# Single mutations in a nanobody against a Halomicrobium DUF2249 protein

The target was a DUF2249 domain-containing protein from Halomicrobium.

Target sequence: MAATRLDLRDVPPSERHPMIHTAFETLDSGEALEIVNDHEPRPLFYEFQAEVDAFDAESYVCERREEGKYVATLPKQ

Starting nanobody, numbered sequentially along the chain: QVQLQESGGGLVQAGGSLRLSCAASGSIFNIEIDGWYRQAPGKQRELLASILPSGSTAYADSVKDRFTISRDNAKNTVYLQINSLKPEDTAVYYCNSRLKEGPRKYTTYWGQGTQVTVSS

Co-folded model of the target and the binder:
Amino acid sequence: MAATRLDLRDVPPSERHPMIHTAFETLDSGEALEIVNDHEPRPLFYEFQAEVDAFDAESYVCERREEGKYVATLPKQ
Amino acid sequence: QVQLQESGGGLVQAGGSLRLSCAASGSIFNIEIDGWYRQAPGKQRELLASILPSGSTAYADSVKDRFTISRDNAKNTVYLQINSLKPEDTAVYYCNSRLKEGPRKYTTYWGQGTQVTVSS
């Protein structure tokens, strides 16, 4: 399963969540969206868990790759 | 109903550039072109760039220094400038749009695609 990795670090913080929702909604079931952020996106995780029925929260992962680079995987079920 | 038409593809030498266009027709006031994707044979569709109604953009990590998405609201057209092309960029390029049809129901519209072929 190939994941698209969308880099959000140049996106204003207030606009990151809408952009992520748009990208996630176009996924097919079984696909995942990867995002690159400048910090761990905990508010995004809780928002998706609460609002997005197709989000597979149990398979969510976030990895710190280096200072200022976090890669989160949002799987769609 | 929504129809999307991609154009601007073609055969280009490695290192070259193309400008792809996506035009939407139908209920234009309600139509937001969301972004650009590509799909090479035997591979999954890959998101390249997104654009919000506000004008904010984001790019796939793999292309962010070479690709630029933009919008011309007067023409209801979204563009993808693709520079420094490599043979690995060879694919059919698609734009997409979403239309909300109900409380939690969206329909995704795709264009027919435009072929980009990069020769070495």

Nothing was measured in the laboratory, and all structures and effects on binding are computed predictions.

## 1. A58Y

A58Y, in CDR2 of the starting nanobody, was predicted to diminish binding. Like alanine, tyrosine lay against target Leu6 and Met19, but the pose shifted. Despite new contacts elsewhere, binder Tyr59 and Asp61 lost their backbone hydrogen bonds to target Asp7 and Arg5, and binder Leu52 left target Met19. The ring was probably too bulky for this site, and alanine was kept.

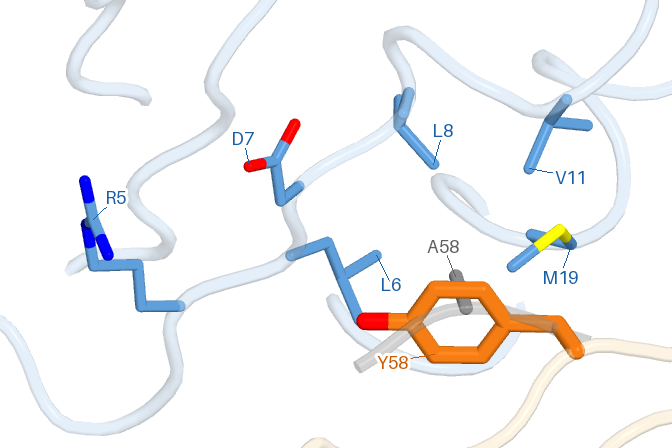
A58Y beside target Leu6, Val11 and Met19, with the old side chain in gray, the new one in orange and target residues in blue. Only one of the repeated predictions is pictured each time, with dashes for its possible hydrogen bonds; a bond that most other predictions lack is treated as absent in the text.

## 2. P103R

With P103R in CDR3, the nanobody was predicted to bind more tightly. Neither proline nor arginine held a steady contact with the target, and the backbone hydrogen bond from binder Tyr59 to target Asp7 was lost, so the contacts did not explain the gain. This variant became the working design.

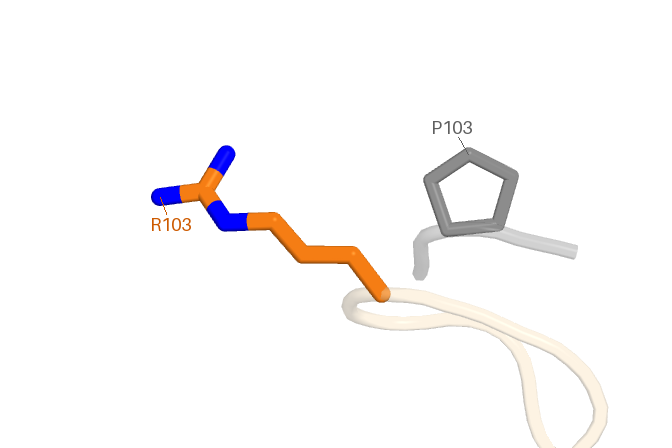
P103R, with the old binder overlaid on the new pose and no target residue near enough to draw.

## 3. Y59L

The CDR2 mutation Y59L was predicted to destabilize the complex severely. Tyrosine had only grazed target Arg5, Leu6 and Asp7, whereas leucine restored the backbone bond to Asp7. Binder Asp34, Tyr37 and Arg98 also gained contacts with target Thr22 or Thr26. On that same helix, however, binder Glu32 lost target Pro18, and binder Ile33 lost target Met19 and Thr22. The mutation was discarded.

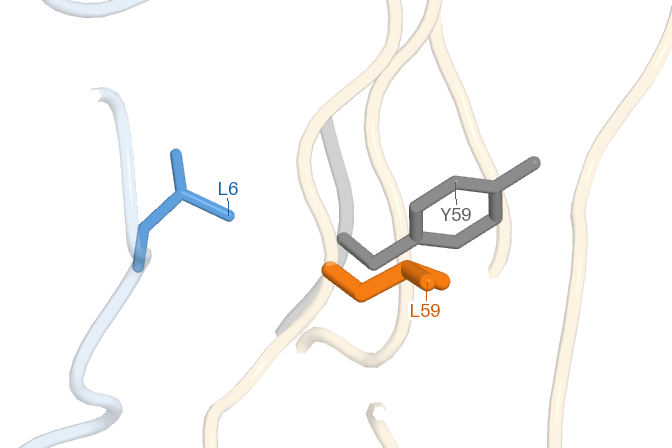
Y59L next to target Leu6.

## 4. Y59H

Y59H was predicted to bind more weakly than the working design. Histidine also recovered the backbone bond to target Asp7, with the same gains and losses elsewhere as leucine. That bond needs no particular side chain, and it apparently did not make up for the lost CDR1 contacts. Tyrosine stayed.

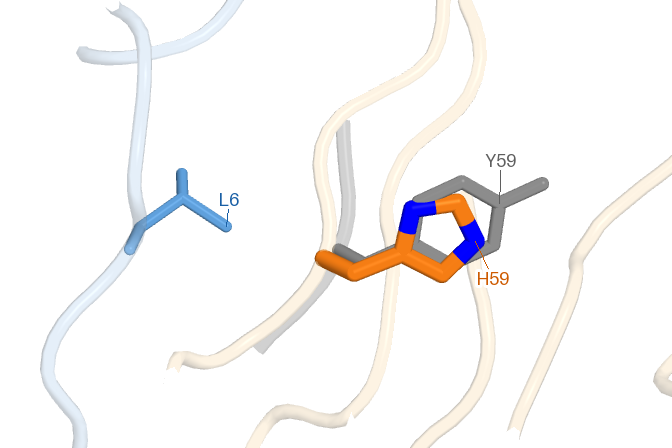
Y59H next to target Leu6.

## 5. L52I

Weaker binding was predicted for L52I in CDR2. Isoleucine retained leucine's contacts with target Glu15 and Met19, and binder Tyr59 regained its backbone bond, but binder Arg104 lost contact with target Glu51. The two side chains are equally large and both hydrophobic, which suggested that the position of the branch mattered. Leucine was retained.

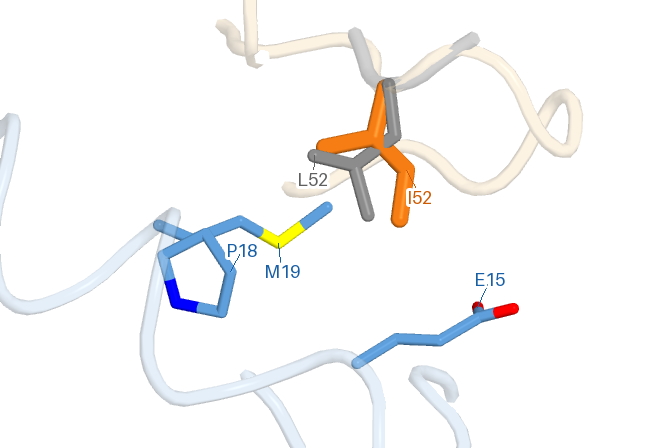
L52I among target Glu15, Pro18 and Met19.

## 6. E32M

In CDR1, E32M was predicted to diminish binding. Glutamate had rested against target Pro18, while methionine found no lasting partner. Although a few contacts formed elsewhere, binder Ile33 came away from target Met19 and Thr22, and binder Gln44 from target Glu31. The added hydrophobic character thus seemed to go unused, and the mutation was dropped.

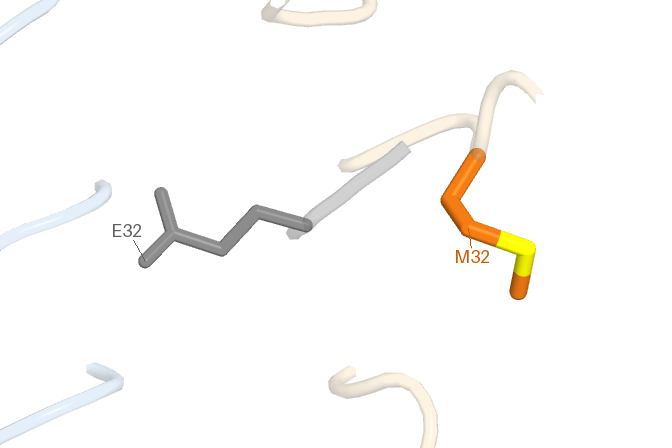
E32M, with the old binder superimposed on the new pose and no target residue within drawing range.

## 7. L52F

The L52F variant was predicted to bind far more weakly. Phenylalanine still reached target Glu15 and Met19, but the surrounding interface rearranged. Some contacts appeared, while binder Ile33 lost target Thr22, binder Leu47 lost target Ala23, and binder Asp61 lost its backbone bond to target Arg5. The larger ring may have disturbed how the nanobody sat on the helix, and it was not adopted.

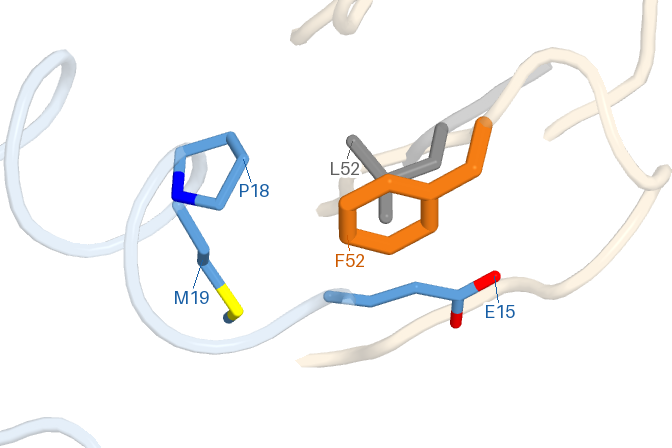
L52F among target Glu15, Pro18 and Met19.

## 8. I33F

I33F, in CDR1, was predicted to destabilize the complex. Phenylalanine covered target Met19 and Thr22 just as isoleucine had, and neighbouring binder Glu32 lost target Pro18. The extra bulk brought no new partner and may have displaced the loop, so the working design kept isoleucine.

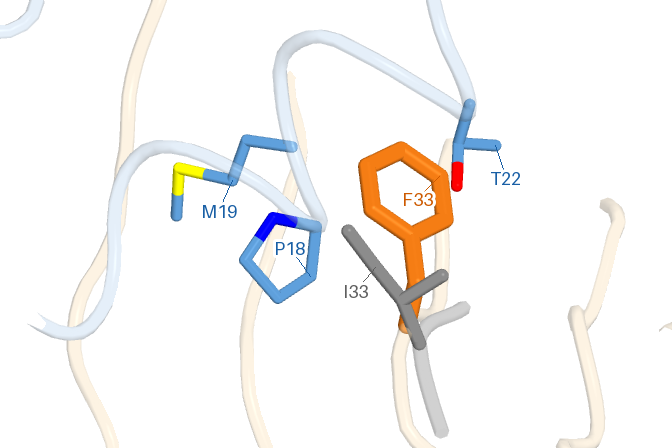
I33F facing target Pro18, Met19 and Thr22.

## 9. Y59F

Removing the tyrosine hydroxyl with Y59F was predicted to diminish binding. The backbone bond to target Asp7 returned along with some other contacts, but binder Glu32 and Ile33 again lost their hold on the helix. Every replacement at position 59 showed this exchange, suggesting that tyrosine indirectly favored a pose that engaged CDR1. It remained in place.

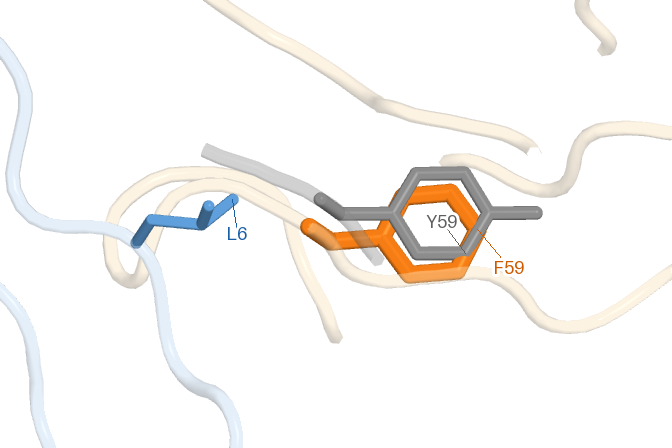
Y59F next to target Leu6.

## 10. R98Y

For R98Y in CDR3, the prediction was much weaker binding. Arginine had lain against target Thr22 and formed a salt bridge with target Glu25. The tyrosine variant could not be placed reliably on the target, leaving it unclear whether the lost charge or the long, rigid side chain was responsible. The working design was unchanged.

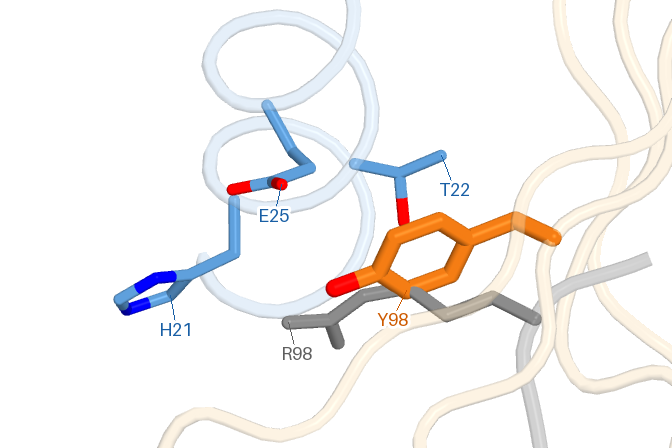
R98Y near target His21, Thr22 and Glu25.

## 11. D34N

D34N, in CDR1, was predicted to boost binding. Neither aspartate nor asparagine touched the target consistently, so direct contacts offered no explanation. The mutation removed a negative charge while preserving shape, which might suit an acidic target. It was carried forward alongside P103R.

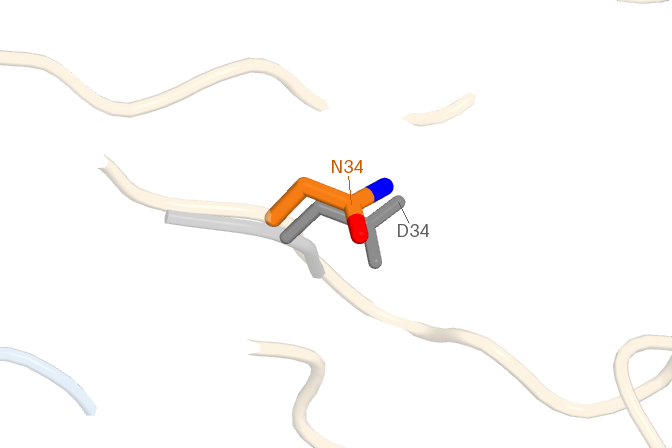
D34N, with no target residue close enough to be shown.

## 12. S50R

A large loss of binding was predicted for S50R in CDR2. The small serine had fitted against target Met19, and with arginine no dependable binding arrangement emerged. A long, charged side chain probably could not be accommodated beside this hydrophobic residue. Serine was kept.

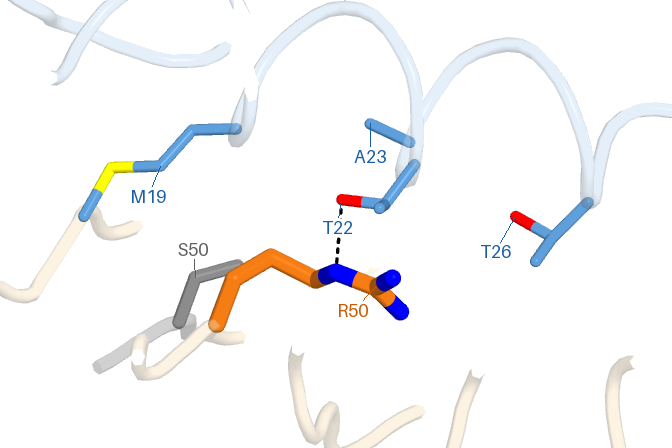
S50R near target Met19, Thr22, Ala23 and Thr26.

## 13. R98H

R98H was predicted to stabilize the complex. Histidine kept the contact with target Thr22 but gave up the salt bridge to target Glu25, and binder Leu47 lost target Ala23. In return, binder Ile33 reached target Pro18, binder Tyr37 hydrogen-bonded to target Thr26, and binder Arg103 formed a salt bridge with target Glu51.

The Glu25 bridge was therefore dispensable, and a compact ring may have allowed a fit that tyrosine did not. The mutation joined the working design.

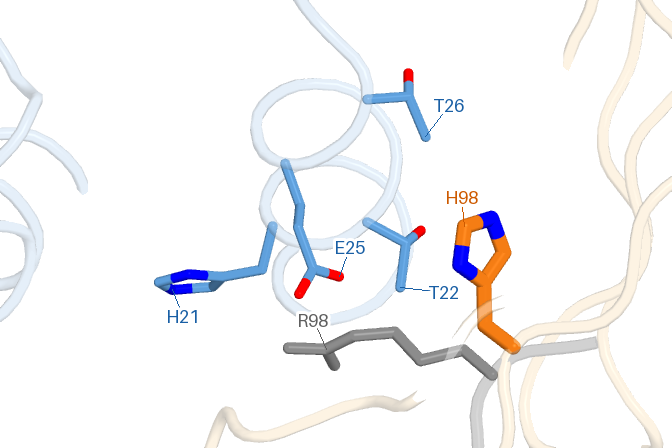
R98H near target His21, Thr22, Glu25 and Thr26.

## 14. L52P

L52P was predicted to diminish binding sharply. Leucine had spanned target Glu15 and Met19, whereas the proline variant had no trustworthy placement on the target. Proline is shorter and constrains the backbone, so it may have both removed packing and distorted CDR2. It was rejected.

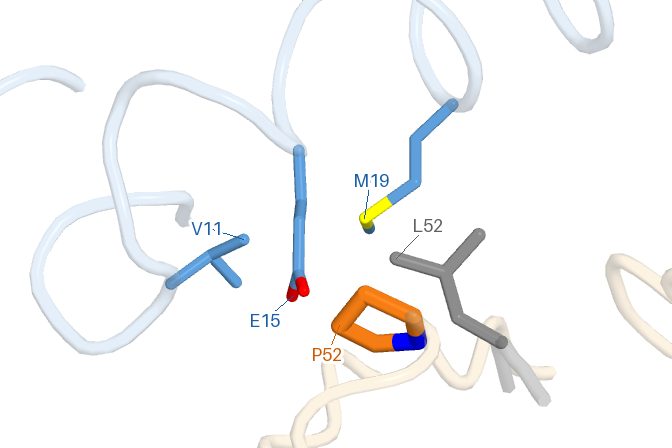
L52P near target Val11, Glu15 and Met19.

## 15. L52N

With L52N, the nanobody was predicted to bind much more weakly. Asparagine hydrogen-bonded to target Glu15 but no longer touched target Met19, which also lost its contact with binder Ala58. A polar bond seemed a poor exchange for hydrophobic cover. Together with the isoleucine, phenylalanine and proline results, this suggested that the site needed both the shape and the nonpolar surface of leucine, which stayed.

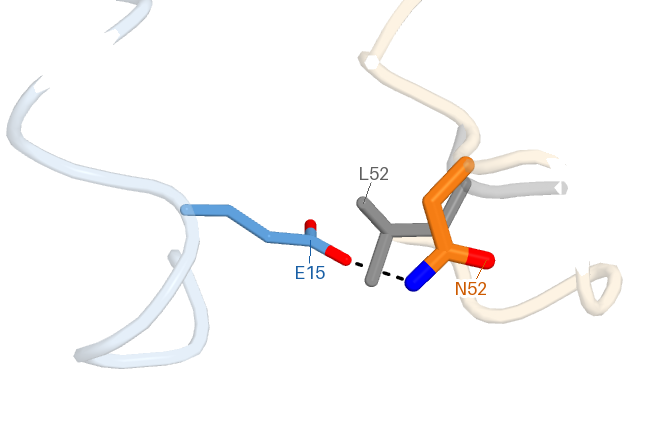
L52N beside target Glu15, with the old binder overlaid on the new pose.

## 16. R104S

R104S, in CDR3, left predicted binding essentially unchanged. Arginine had leaned on target His21 and Glu47 and formed salt bridges with target Glu47 and Glu51. Serine instead touched and hydrogen-bonded to Glu51, and binder Arg103 packed closer to that glutamate, possibly compensating. The working design retained Arg104.

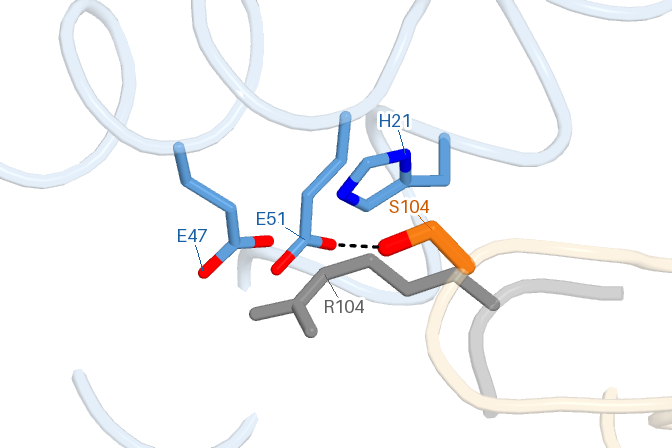
R104S near target His21, Glu47 and Glu51.

## 17. T57A

The CDR2 mutation T57A made no appreciable difference to predicted binding. Threonine and alanine each only brushed target Val11 and Met19, so the hydroxyl and methyl groups apparently contributed little. The mutation was not carried forward.

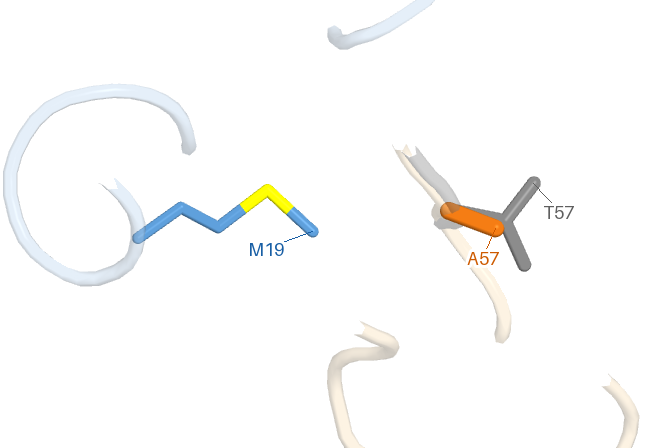
T57A next to target Met19.

## 18. Y106A

Y106A, in CDR3, was predicted to destabilize the complex. Tyrosine had rested on target Thr22, while alanine merely skimmed target Glu25. Binder Arg103 also lost its salt bridge to target Glu51, and binder Arg104 its packing against target His21 and Glu47. The ring probably helped to position the loop as well as touching the target, and it was kept.

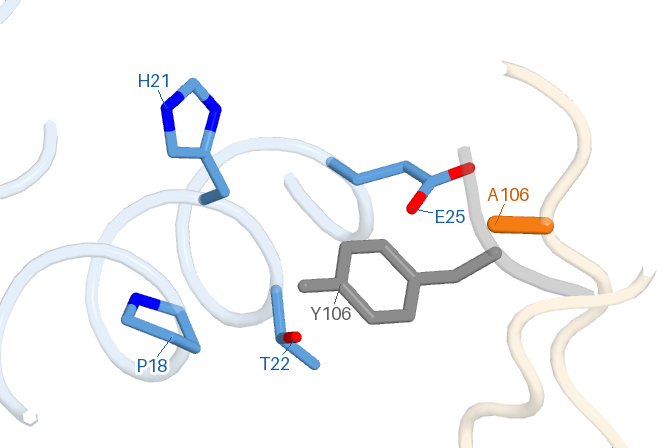
Y106A near target Pro18, His21, Thr22 and Glu25.

## 19. N30D

Predicted binding was about the same with N30D in CDR1. Neither side chain made a persistent contact with the target, and the added negative charge was tolerated here, presumably because it lay outside the interface. Asparagine was retained.

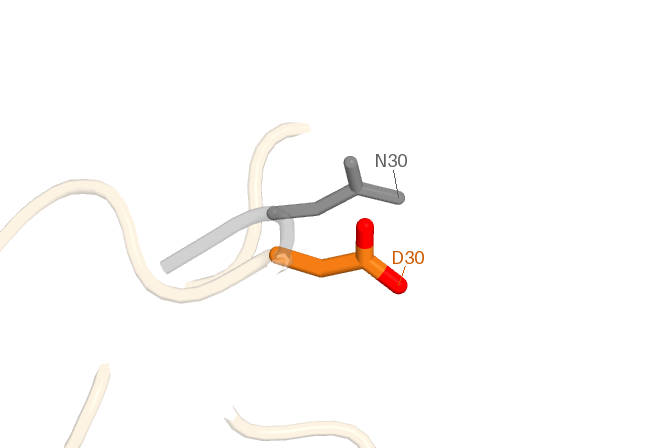
N30D, with no target residue near enough to appear.

## Final design

The best design came from step 13 and carried D34N/R98H/P103R. It was predicted to bind far more tightly than the starting nanobody, with a confidently modelled interface.

Final sequence: QVQLQESGGGLVQAGGSLRLSCAASGSIFNIEINGWYRQAPGKQRELLASILPSGSTAYADSVKDRFTISRDNAKNTVYLQINSLKPEDTAVYYCNSHLKEGRRKYTTYWGQGTQVTVSS

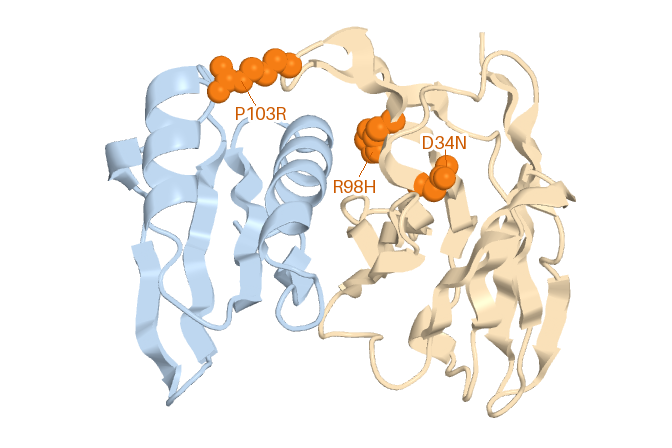
The whole final complex, with the target in pale blue, the binder in pale orange and the side chains that differ from the start as orange spheres.

## What the target wants from a binder

The predictions favored close-fitting nonpolar side chains around target Met19: Ile33, Leu52 and Ala58 on the binder, with a small Ser50 nearby. Target Thr22 was covered by binder Ile33, His98 and Tyr106. A compact histidine at position 98 was preferred to arginine or tyrosine, and the ring at 106 was preferred to alanine. Binder Tyr59 outperformed every replacement tried.

Along the target's N-terminal segment, binder Leu47, Tyr59 and Asp61 made hydrogen bonds involving the backbone with target Thr4, Asp7 and Arg5, respectively, and binder Lys64 paired with target Asp7. Binder Ser54 and Ser56 hydrogen-bonded to target Glu15, binder Gln44 to target Glu31, and binder Tyr37 to target Thr26, which binder Trp110 also touched. Apart from Tyr59, these positions were not varied, so their importance remained untested.

On charge, the predictions favored neutral asparagine over aspartate at binder position 34, and arginine at 103, which ultimately paired with target Glu51. Serine could stand in for Arg104, and binder positions 30 and 57 tolerated the mutations tried. The changes to avoid, by these predictions, were added bulk at binder positions 33, 50 or 58, methionine in place of Glu32, and any of the tested substitutes for Leu52, even one that added a hydrogen bond.